# A nanobody interface on a halobacterial MoaD family protein

The target is a MoaD family protein from Halobacteria, possibly a single domain of it. The site covers a helical face and neighboring loops, where small hydrophobic patches lie among many acidic side chains. All structures and binding outcomes here are computed predictions, and none comes from an experiment.

Target sequence: MDVEVKLFGPMREDVGEKTLVRTLPEGATVADLVADLVADYPVLDGRLLDDEGDIDTHVNVTVNGTNVRQRDELATELEDGDVLRTAPQVVGGRE

Starting nanobody sequence: QVQLQESGGGLVQAGGSLRLSCTTSGFTSSIFGVSWFRQAPGEEREFVGAITVLYGNTYYADSVKGRFTISRDNAKNTFYLQMNSLKTEDTAVYYCAAISLDRASSRGRRYWGQGTQVTVSS

Here is the predicted structure of the unmutated complex.
């Protein structure tokens, strides 16, 4: 299955691309996608993940417009044609 | 739980070769990939390369491209770092690291091995 990844802010600048298309096995999760991304683009490790290996609290990750924190976080399942967006969290640290 | 153990380090002359192993235990289907890092005394930890579990894609830092190769042996749950054409600058403690999914929290968990020393003499 193919998933589109849209990068914003520093992540877009570090990668040099606005949009990536990643091919994953059926039943793959956000965790699988993130692992694929940071392996290909090591600079994203410090942008997307904290030292514990979880999604950084200062980054929003959405799948089809829904923040994964409102779903199953890294365990969120992906489907063919899904659009994942990663962007700096504008209101992070304010909750 | 996932545990990582490096082995295969040692003393080798410049131009030589060495093969490191990273043996994993636990739920290997939860591991997303294995990354190799190295750290020399007084320096920050440096990315060396990675292999993804899903497709087996490999990625390397520019400083080791063409000299180092990462591979996996599924039968032994072991990942390898083959280091060829070694230079004195490759002297460091080498670590493998992995991220797995914690099923209870649905969060990532990063694991590190204890490291293995590689010393390259001129």
């Amino acid at each position: 299955m193919d998933v589109e990844v849209k990068l914003f802010g520093p992540m877009r600048e570090d990668v040099g691309e606005k949009t990536l298309v990643r091919t994953l096995p059926e039943g793959a999760t956000v965790a699988d996608l993130v692992a694929d991304l940071v392996a290909d683009y090591p600079v994203l490790d410090g942008r997307l993940l904290d030292d514990e290996g979880d999604i950084d609290t200062h980054v929003n990750v959405t799948v089809n417009g829904t923040n994964v924190r409102q779903r199953d976080e890294l365990a969120t399942e992906l489907e063919d044609g899904d659009v994942l967006r990663t962007a700096p969290q504008v209101v992070g640290g304010r909750e | 739980q996932v545990q990582l153990q490096e082995s295969g380090g040692g003393l080798v002359q410049a131009g030589g070769s060495l093969r490191l192993s990273c043996t994993t235990s636990g739920f290997t289907s939860s591991i997303f990939g294995v990354s190799w890092f190295r750290q020399a005394p007084g320096e920050e930890r440096e990315f060396v390369g990675a292999i993804t579990v899903l497709y087996g894609n490999t990625y390397y830092a520019d400083s080791v491209k063409g000299r180092f190769t990462i591979s996996r042996d599924n039968a032994k749950n072991t990942f390898y770092l083959q280091m060829n054409s070694l230079k004195t600058e490759d002297t460091a403690v080498y670590y493998c690291a992995a991220i797995s999914l914690d099923r209870a929290s649905s969060r990532g968990r990063r694991y590190w091995g204890q490291g293995t020393q590689v010393t390259v003499s001129s």

Numbering runs sequentially along each chain, not by an antibody scheme. Target residues are identified as such, and all others belong to the nanobody. Each mutant is compared with the parent sequence, the best design up to that point.

## CDR2 and the base of CDR3

L54M+S106G+R110G alters both loops. In CDR2, Leu54 rests on target Pro25 and Asp32. In CDR3, Ser106 and Arg110 form backbone hydrogen bonds with target Leu74 and Glu52, respectively, and Arg110 also makes a salt bridge to target Asp45. Predicted affinity falls sharply. No reliable binding pose emerges, and although the lost positive charge is a plausible cause, the mutations cannot be separated.

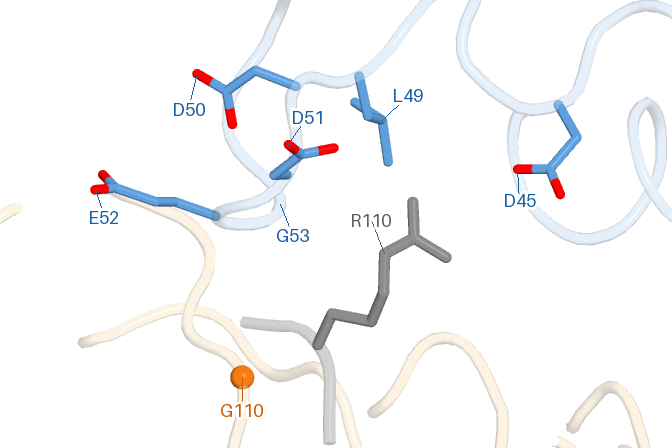
R110G beside target Asp45 and Leu49 through Gly53, with the old side chain gray, the new residue orange and target residues blue. Dashes in these pictures mark polar contacts in a single prediction; the discussion ignores those that don't recur across predictions.

L54D changes only the leucine lying against target Pro25 and Asp32. It is expected to reduce affinity greatly, and the nanobody cannot be placed with confidence. A carboxylate here probably gives up hydrophobic contact with the proline while repelling the target's aspartate.

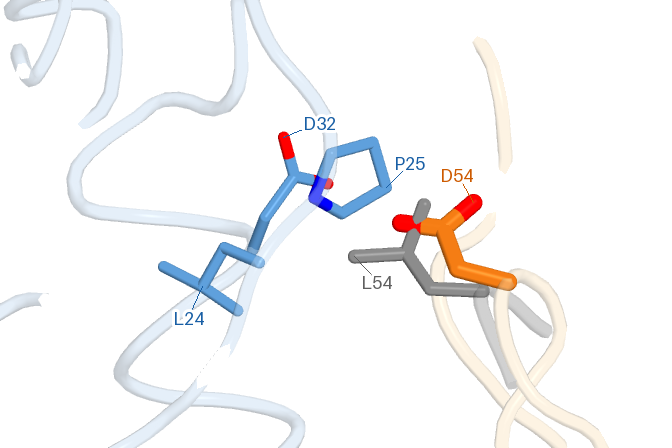
L54D laid onto the parent's pose, near target Leu24, Pro25 and Asp32.

A50W enlarges a CDR2 alanine that touches Ala39 on the target helix. Predicted affinity falls, so the starting design remains the parent sequence. The mutant's pose is uncertain, but a spot where two alanines meet likely has little room for an indole ring.

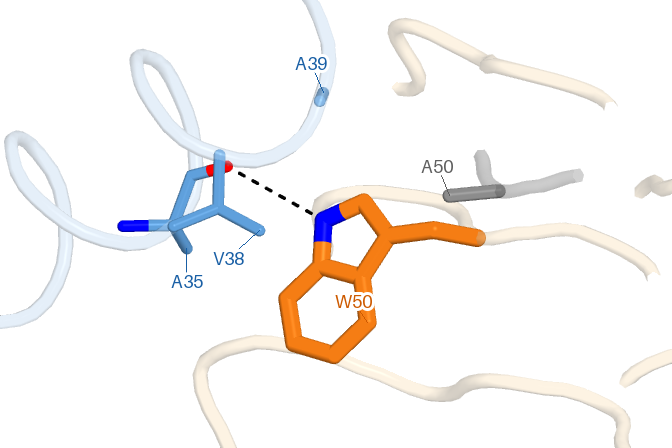
A50W with target Ala35, Val38 and Ala39.

## CDR1 and the target helix

F32P replaces the CDR1 phenylalanine that sits on target Ala31 and Ala35. Predicted affinity rises sharply, and this mutant becomes the parent sequence. The nanobody shifts, bringing Pro32 against target Val38 and Ala39. Ser35 gains a hydrogen bond to target Asp45 and Thr52 meets target Ala39 and Pro42, while Phe47, Ala50 and Leu54 give up contacts. The phenyl ring may have been too bulky for a close approach to the helix.

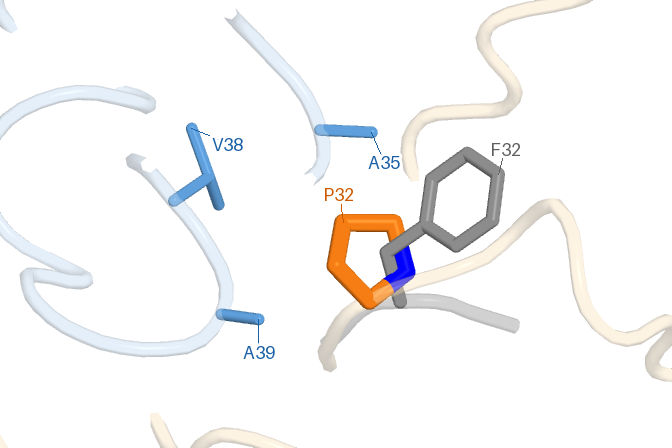
F32P near target Ala35, Val38 and Ala39, with the old nanobody laid onto the new pose.

## CDR3 and the acidic loops

R103P+S106G+R107F lies entirely within CDR3. Arg103 pairs with target Asp32 and hydrogen bonds to target Gly27 and Thr29, Ser106 holds the backbone of target Leu74, and Arg107 pairs with target Glu52 and Asp54. A large fall in predicted affinity follows, with no dependable pose. Removing arginines from such an acidic interface is probably costly, and proline may also distort the loop.

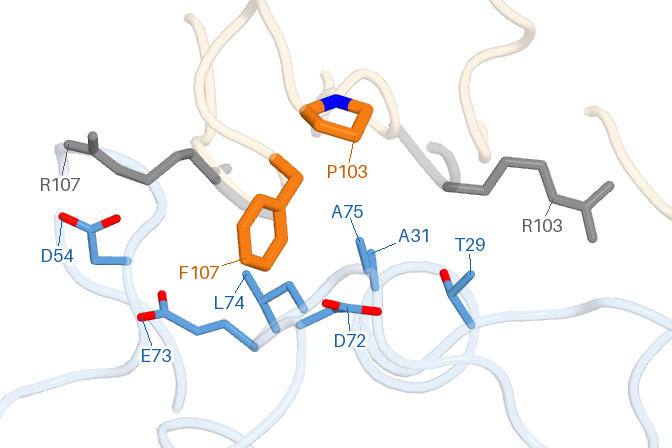
R103P and R107F, with target residues including Thr29, Ala31, Asp54 and Leu74.

R103I alone replaces the arginine that engages target Gly27, Thr29 and Asp32. Predicted affinity falls steeply, and the complex is poorly defined. Isoleucine offers neither a charge nor side-chain hydrogen bonds, which suggests that this parent's pose relies on those interactions.

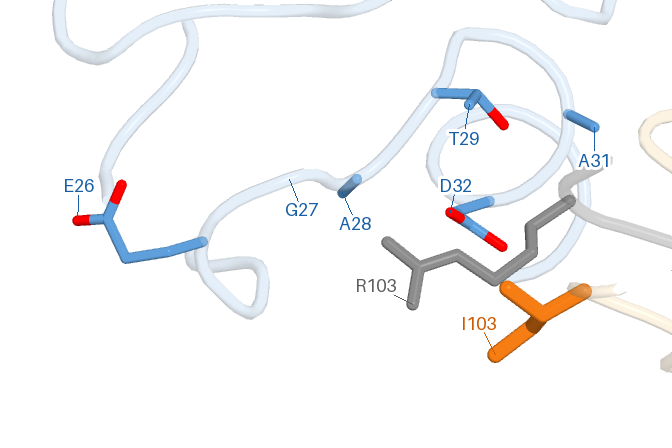
R103I beside target Gly27, Thr29 and Asp32.

S106G removes the side chain of the serine whose backbone bonds to target Leu74. The mutation is expected to reduce affinity. Gly106 only grazes target Leu74 and Ala75, and the nearby backbone bonds from Arg103 to target Thr29 and from Ser105 to target Ala75 disappear. Glycine's flexibility may loosen the loop in this pose.

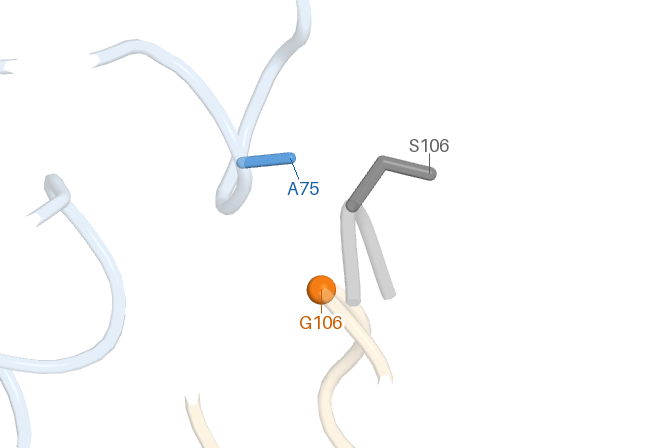
S106G near target Ala75, with the old nanobody laid onto the new pose.

P32I+I99L+S106G combines that mutation with changes at Pro32, which touches target Val38 and Ala39, and at CDR3 Ile99, which touches target Leu49 and Gly53. Predicted affinity rises, and all three mutations are carried forward.

The pose shifts again: Ile32 lies on target Ala31 and Ala35, and Leu99 on target Gly53. Phe47 and Ala50 regain target Pro42 and Ala39, respectively, and Thr52 moves to target Asp36. Gly106 now keeps the backbone bond to target Leu74, so the effect of glycine seems to depend on its surroundings. No single mutation can be credited with the gain.

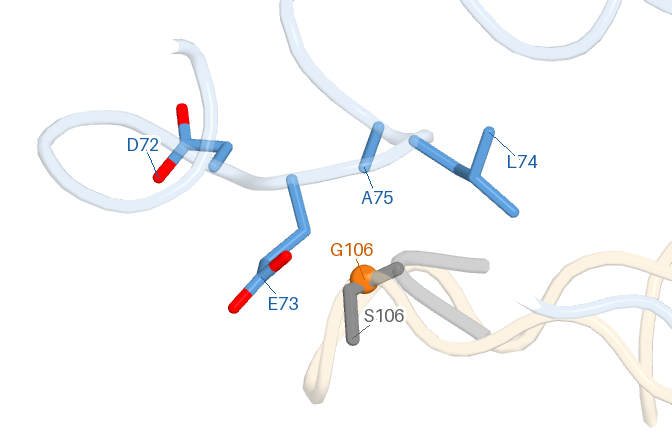
S106G alongside target Asp72, Glu73, Leu74 and Ala75.

S105T adds a methyl group to a CDR3 serine that just brushes target Glu73. Predicted affinity is essentially unchanged, and the parent sequence keeps serine. Threonine makes the same marginal contact, as might be expected at the edge of an interface.

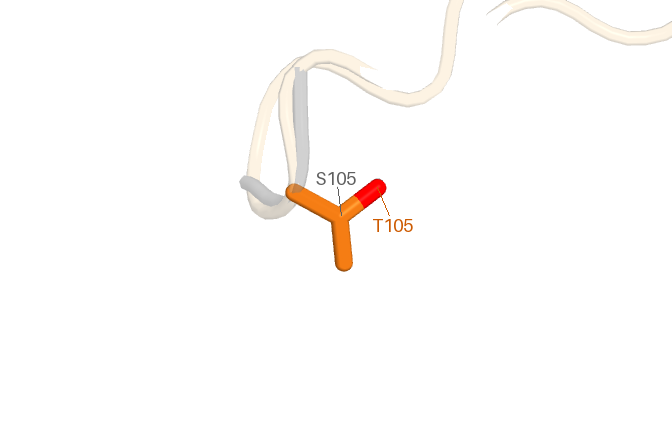
S105T, with no target residue close enough to be drawn.

R110H exchanges the arginine that pairs with target Asp45 and bonds through its backbone to target Glu52. Affinity is predicted to fall sharply. His110 retains the backbone bond, nestles against target Leu49, Glu52 and Gly53, and hydrogen bonds to the backbone of target Asp50 and Asp51. The salt bridge is gone, however, and the added contacts of a mostly neutral histidine apparently cannot replace it.

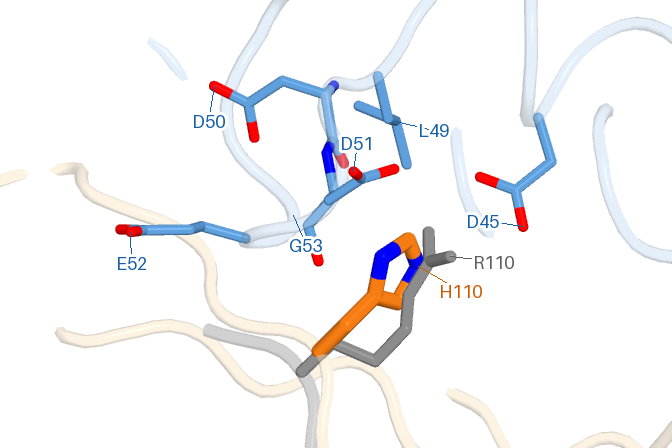
R110H with target Asp45 and Leu49 through Gly53.

## CDR1 and CDR2 around the helix

I32W puts the largest aromatic side chain where isoleucine meets target Ala31 and Ala35. This is expected to reduce affinity greatly, and no trustworthy pose results. Taken with the earlier phenylalanine, it suggests that position 32 suits compact side chains better than aromatic ones.

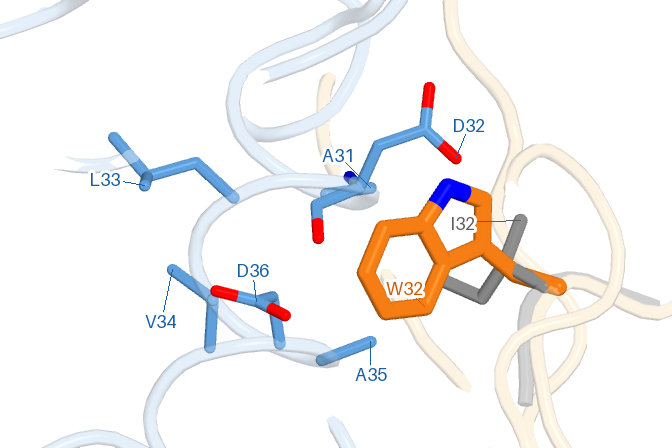
I32W laid onto the parent's pose, against target Ala31 through Asp36.

T52N changes the CDR2 threonine that leans on target Asp36. Predicted affinity falls. Asparagine makes only faint contact with target Asp32, Ala35 and Asp36, so the branched shape of threonine probably fills this space better.

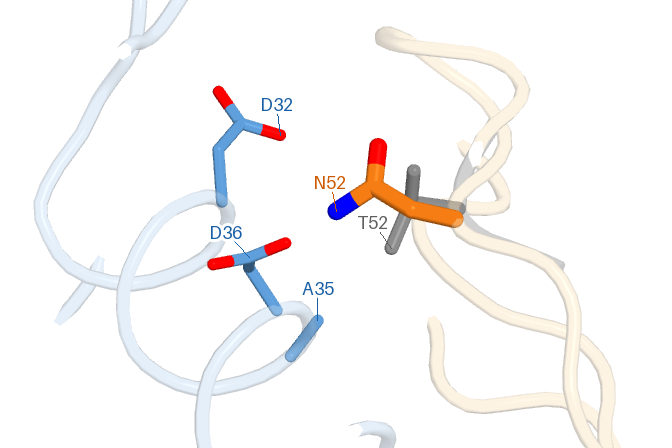
T52N facing target Asp32, Ala35 and Asp36.

N57Y replaces a CDR2 asparagine that scarcely reaches target Asp36. Predicted affinity stays about level, and the mutation is not kept. Tyr57 hydrogen bonds to the backbone of target Thr23, but Leu54 loses contact with target Asp32, and the two effects may cancel.

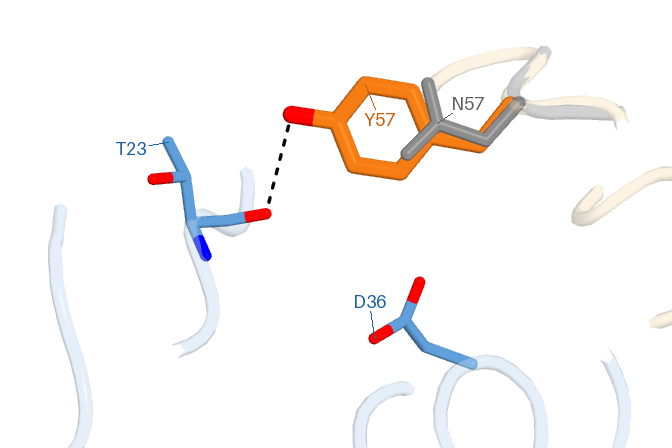
N57Y with target Thr23 and Asp36.

Y55A trims the CDR2 tyrosine resting on target Pro25. The mutation is expected to enhance affinity, and it joins the parent sequence. Alanine still touches the proline, so the ring appears unnecessary, although the contacts do not explain why removing it helps.

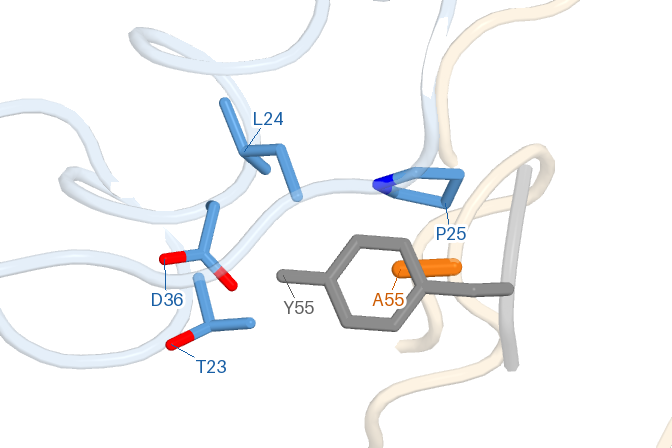
Y55A near target Thr23, Leu24, Pro25 and Asp36.

## The CDR2 and CDR3 flanks

A55G+S105T+R107L alters Ala55 on target Pro25, Ser105 near target Glu73, and Arg107, which forms a salt bridge with target Asp54. Predicted affinity falls. Gly55 and Leu107 hardly reach their partners, Thr105 stays peripheral, and Asn57 and Tyr59 lose contacts with target Asp36. Since S105T alone makes little difference, the missing methyl group at 55 or charge at 107 is the likelier cause.

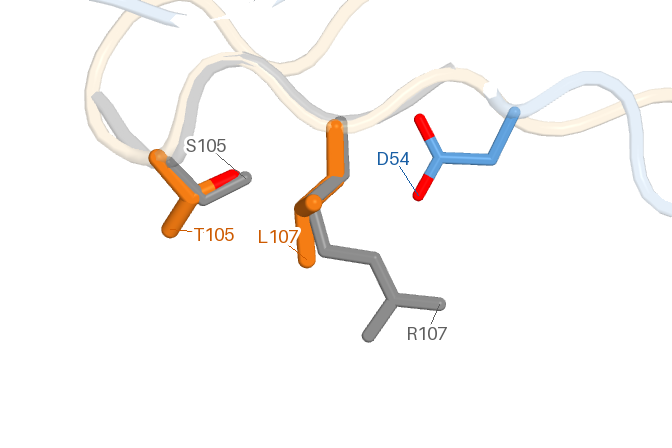
S105T and R107L, with target Asp54.

Y59R replaces a CDR2 tyrosine that hydrogen bonds to target Arg22 and Asp36 and lies across target Asp36, Ala39 and Asp40. The result is a fall in predicted affinity. Arg59 gains a salt bridge to target Asp40, but it loses the tyrosine's hydrogen bonds and sits close to target Arg22. Even on an acidic surface, an added positive charge may meet local repulsion.

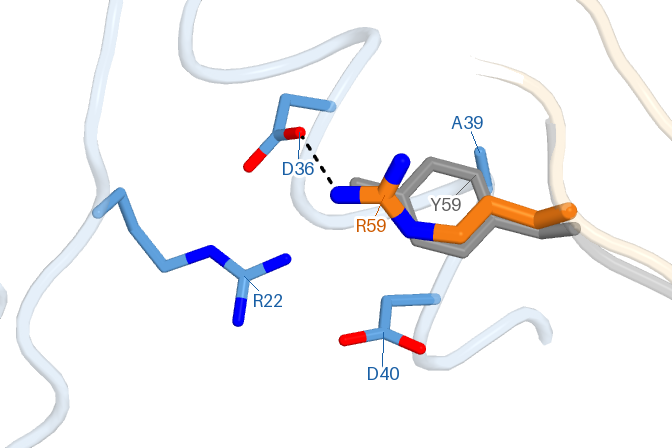
Y59R among target Arg22, Asp36, Ala39 and Asp40.

G108Q adds a side chain to the CDR3 glycine whose backbone bonds to target Asp54. It is expected to reduce affinity. Glutamine instead bonds to the backbone of target Gly53 and touches target Leu74. Elsewhere, Leu99 gains target Ala35 and Tyr59 no longer lies against target Asp36. Making room for the side chain may cost the original backbone bond.

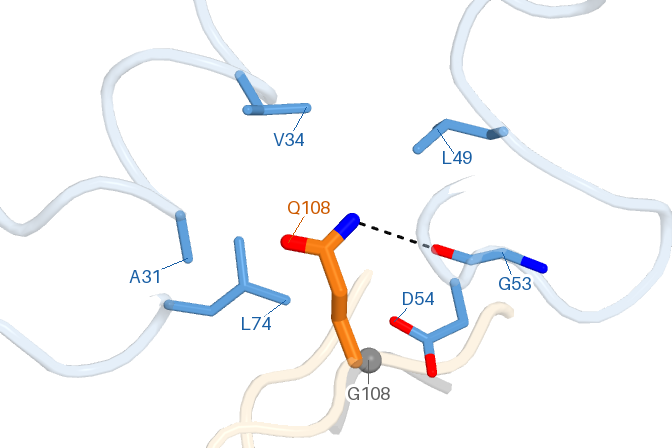
G108Q with target residues including Gly53, Asp54 and Leu74.

L54G+S105T+R107L changes Leu54, which covers target Pro25, Ala28 and Asp32, along with Ser105 near target Glu73 and Arg107 on target Asp54. Predicted affinity falls a long way. Gly54 barely reaches target Pro25, Leu107 touches target Asp54 without a salt bridge, and Asn57 loses its bond to target Asp36. The drop exceeds that of A55G+S105T+R107L, suggesting that the Leu54 side chain matters more than that of Ala55.

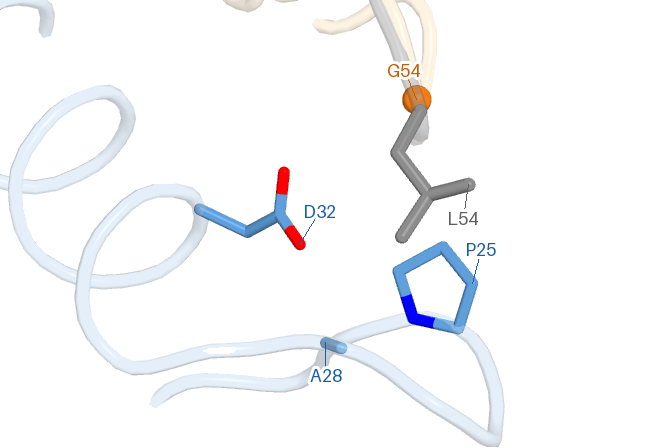
L54G opposite target Pro25, Ala28 and Asp32.

Y59T+L99N+R110K changes Tyr59, which spans target Arg22 and the helix, Leu99 on target Gly53, and Arg110 at target Asp45 and Glu52. Affinity is predicted to fall, and the parent sequence stands. Lys110 preserves both the salt bridge and the backbone bond. Thr59 touches target Ala39 and bonds to target Asp40 but loses target Arg22 and Asp36, while Asn99 only skims target Leu49 and Gly53. The contacts point to positions 59 and 99, though neither is isolated here.

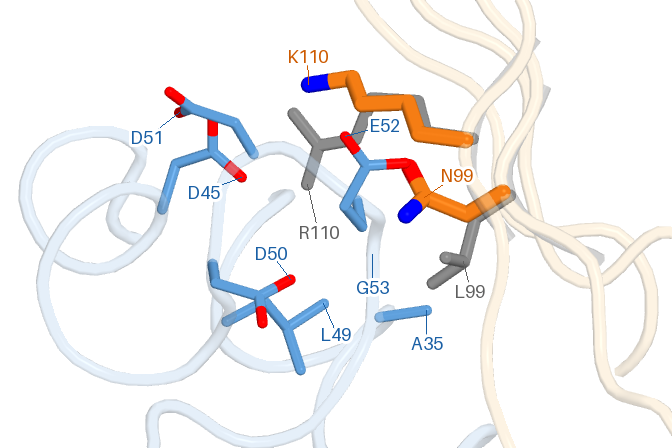
L99N and R110K, with target residues including Asp45, Leu49, Glu52 and Gly53.

## The whole interface

The best-ranked design differs from the start by F32I+Y55A+I99L+S106G. Its predicted affinity is much higher, and its interface is modelled with confidence.

Final nanobody sequence: QVQLQESGGGLVQAGGSLRLSCTTSGFTSSIIGVSWFRQAPGEEREFVGAITVLAGNTYYADSVKGRFTISRDNAKNTFYLQMNSLKTEDTAVYYCAALSLDRASGRGRRYWGQGTQVTVSS

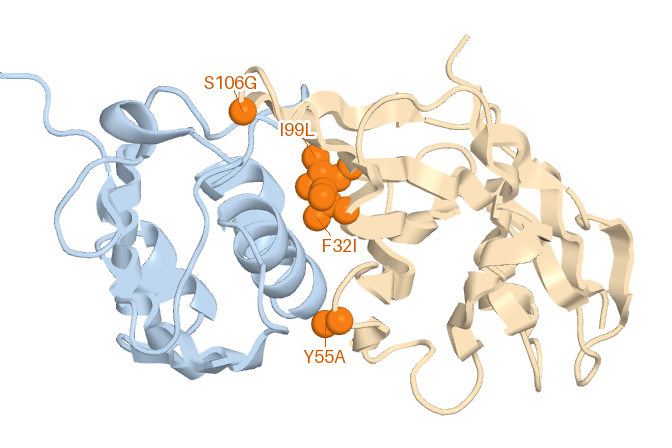
The final complex, with the target pale blue, the nanobody pale orange and the side chains that differ from the start as orange spheres.

Against the target helix, the predictions favor compact side chains: Ile32 on target Ala31, Ala50 on target Ala39 and Thr52 on target Asp36. Larger residues suit its edges, where framework Phe47 meets target Pro42 and Tyr59 combines ring contact with hydrogen bonds to target Arg22 and Asp36. The patch around target Pro25 is best served by hydrophobic Leu54 beside a small Ala55.

Along the acidic loops, the predictions favor positive charge at 110 for target Asp45, and probably at 107 for target Asp54. Arg103 also appears important, though it is varied only in the Pro32 background. Leu99 and Leu101 supply nonpolar contact, while the backbones of Gly106, Gly108 and Arg110 bond to target Leu74, Asp54 and Glu52, respectively.

The predictions argue against large aromatics at 32 or 50, an acid or glycine at 54, arginine at 59, glutamine at 108, and trading CDR3 salt bridges for neutral contacts.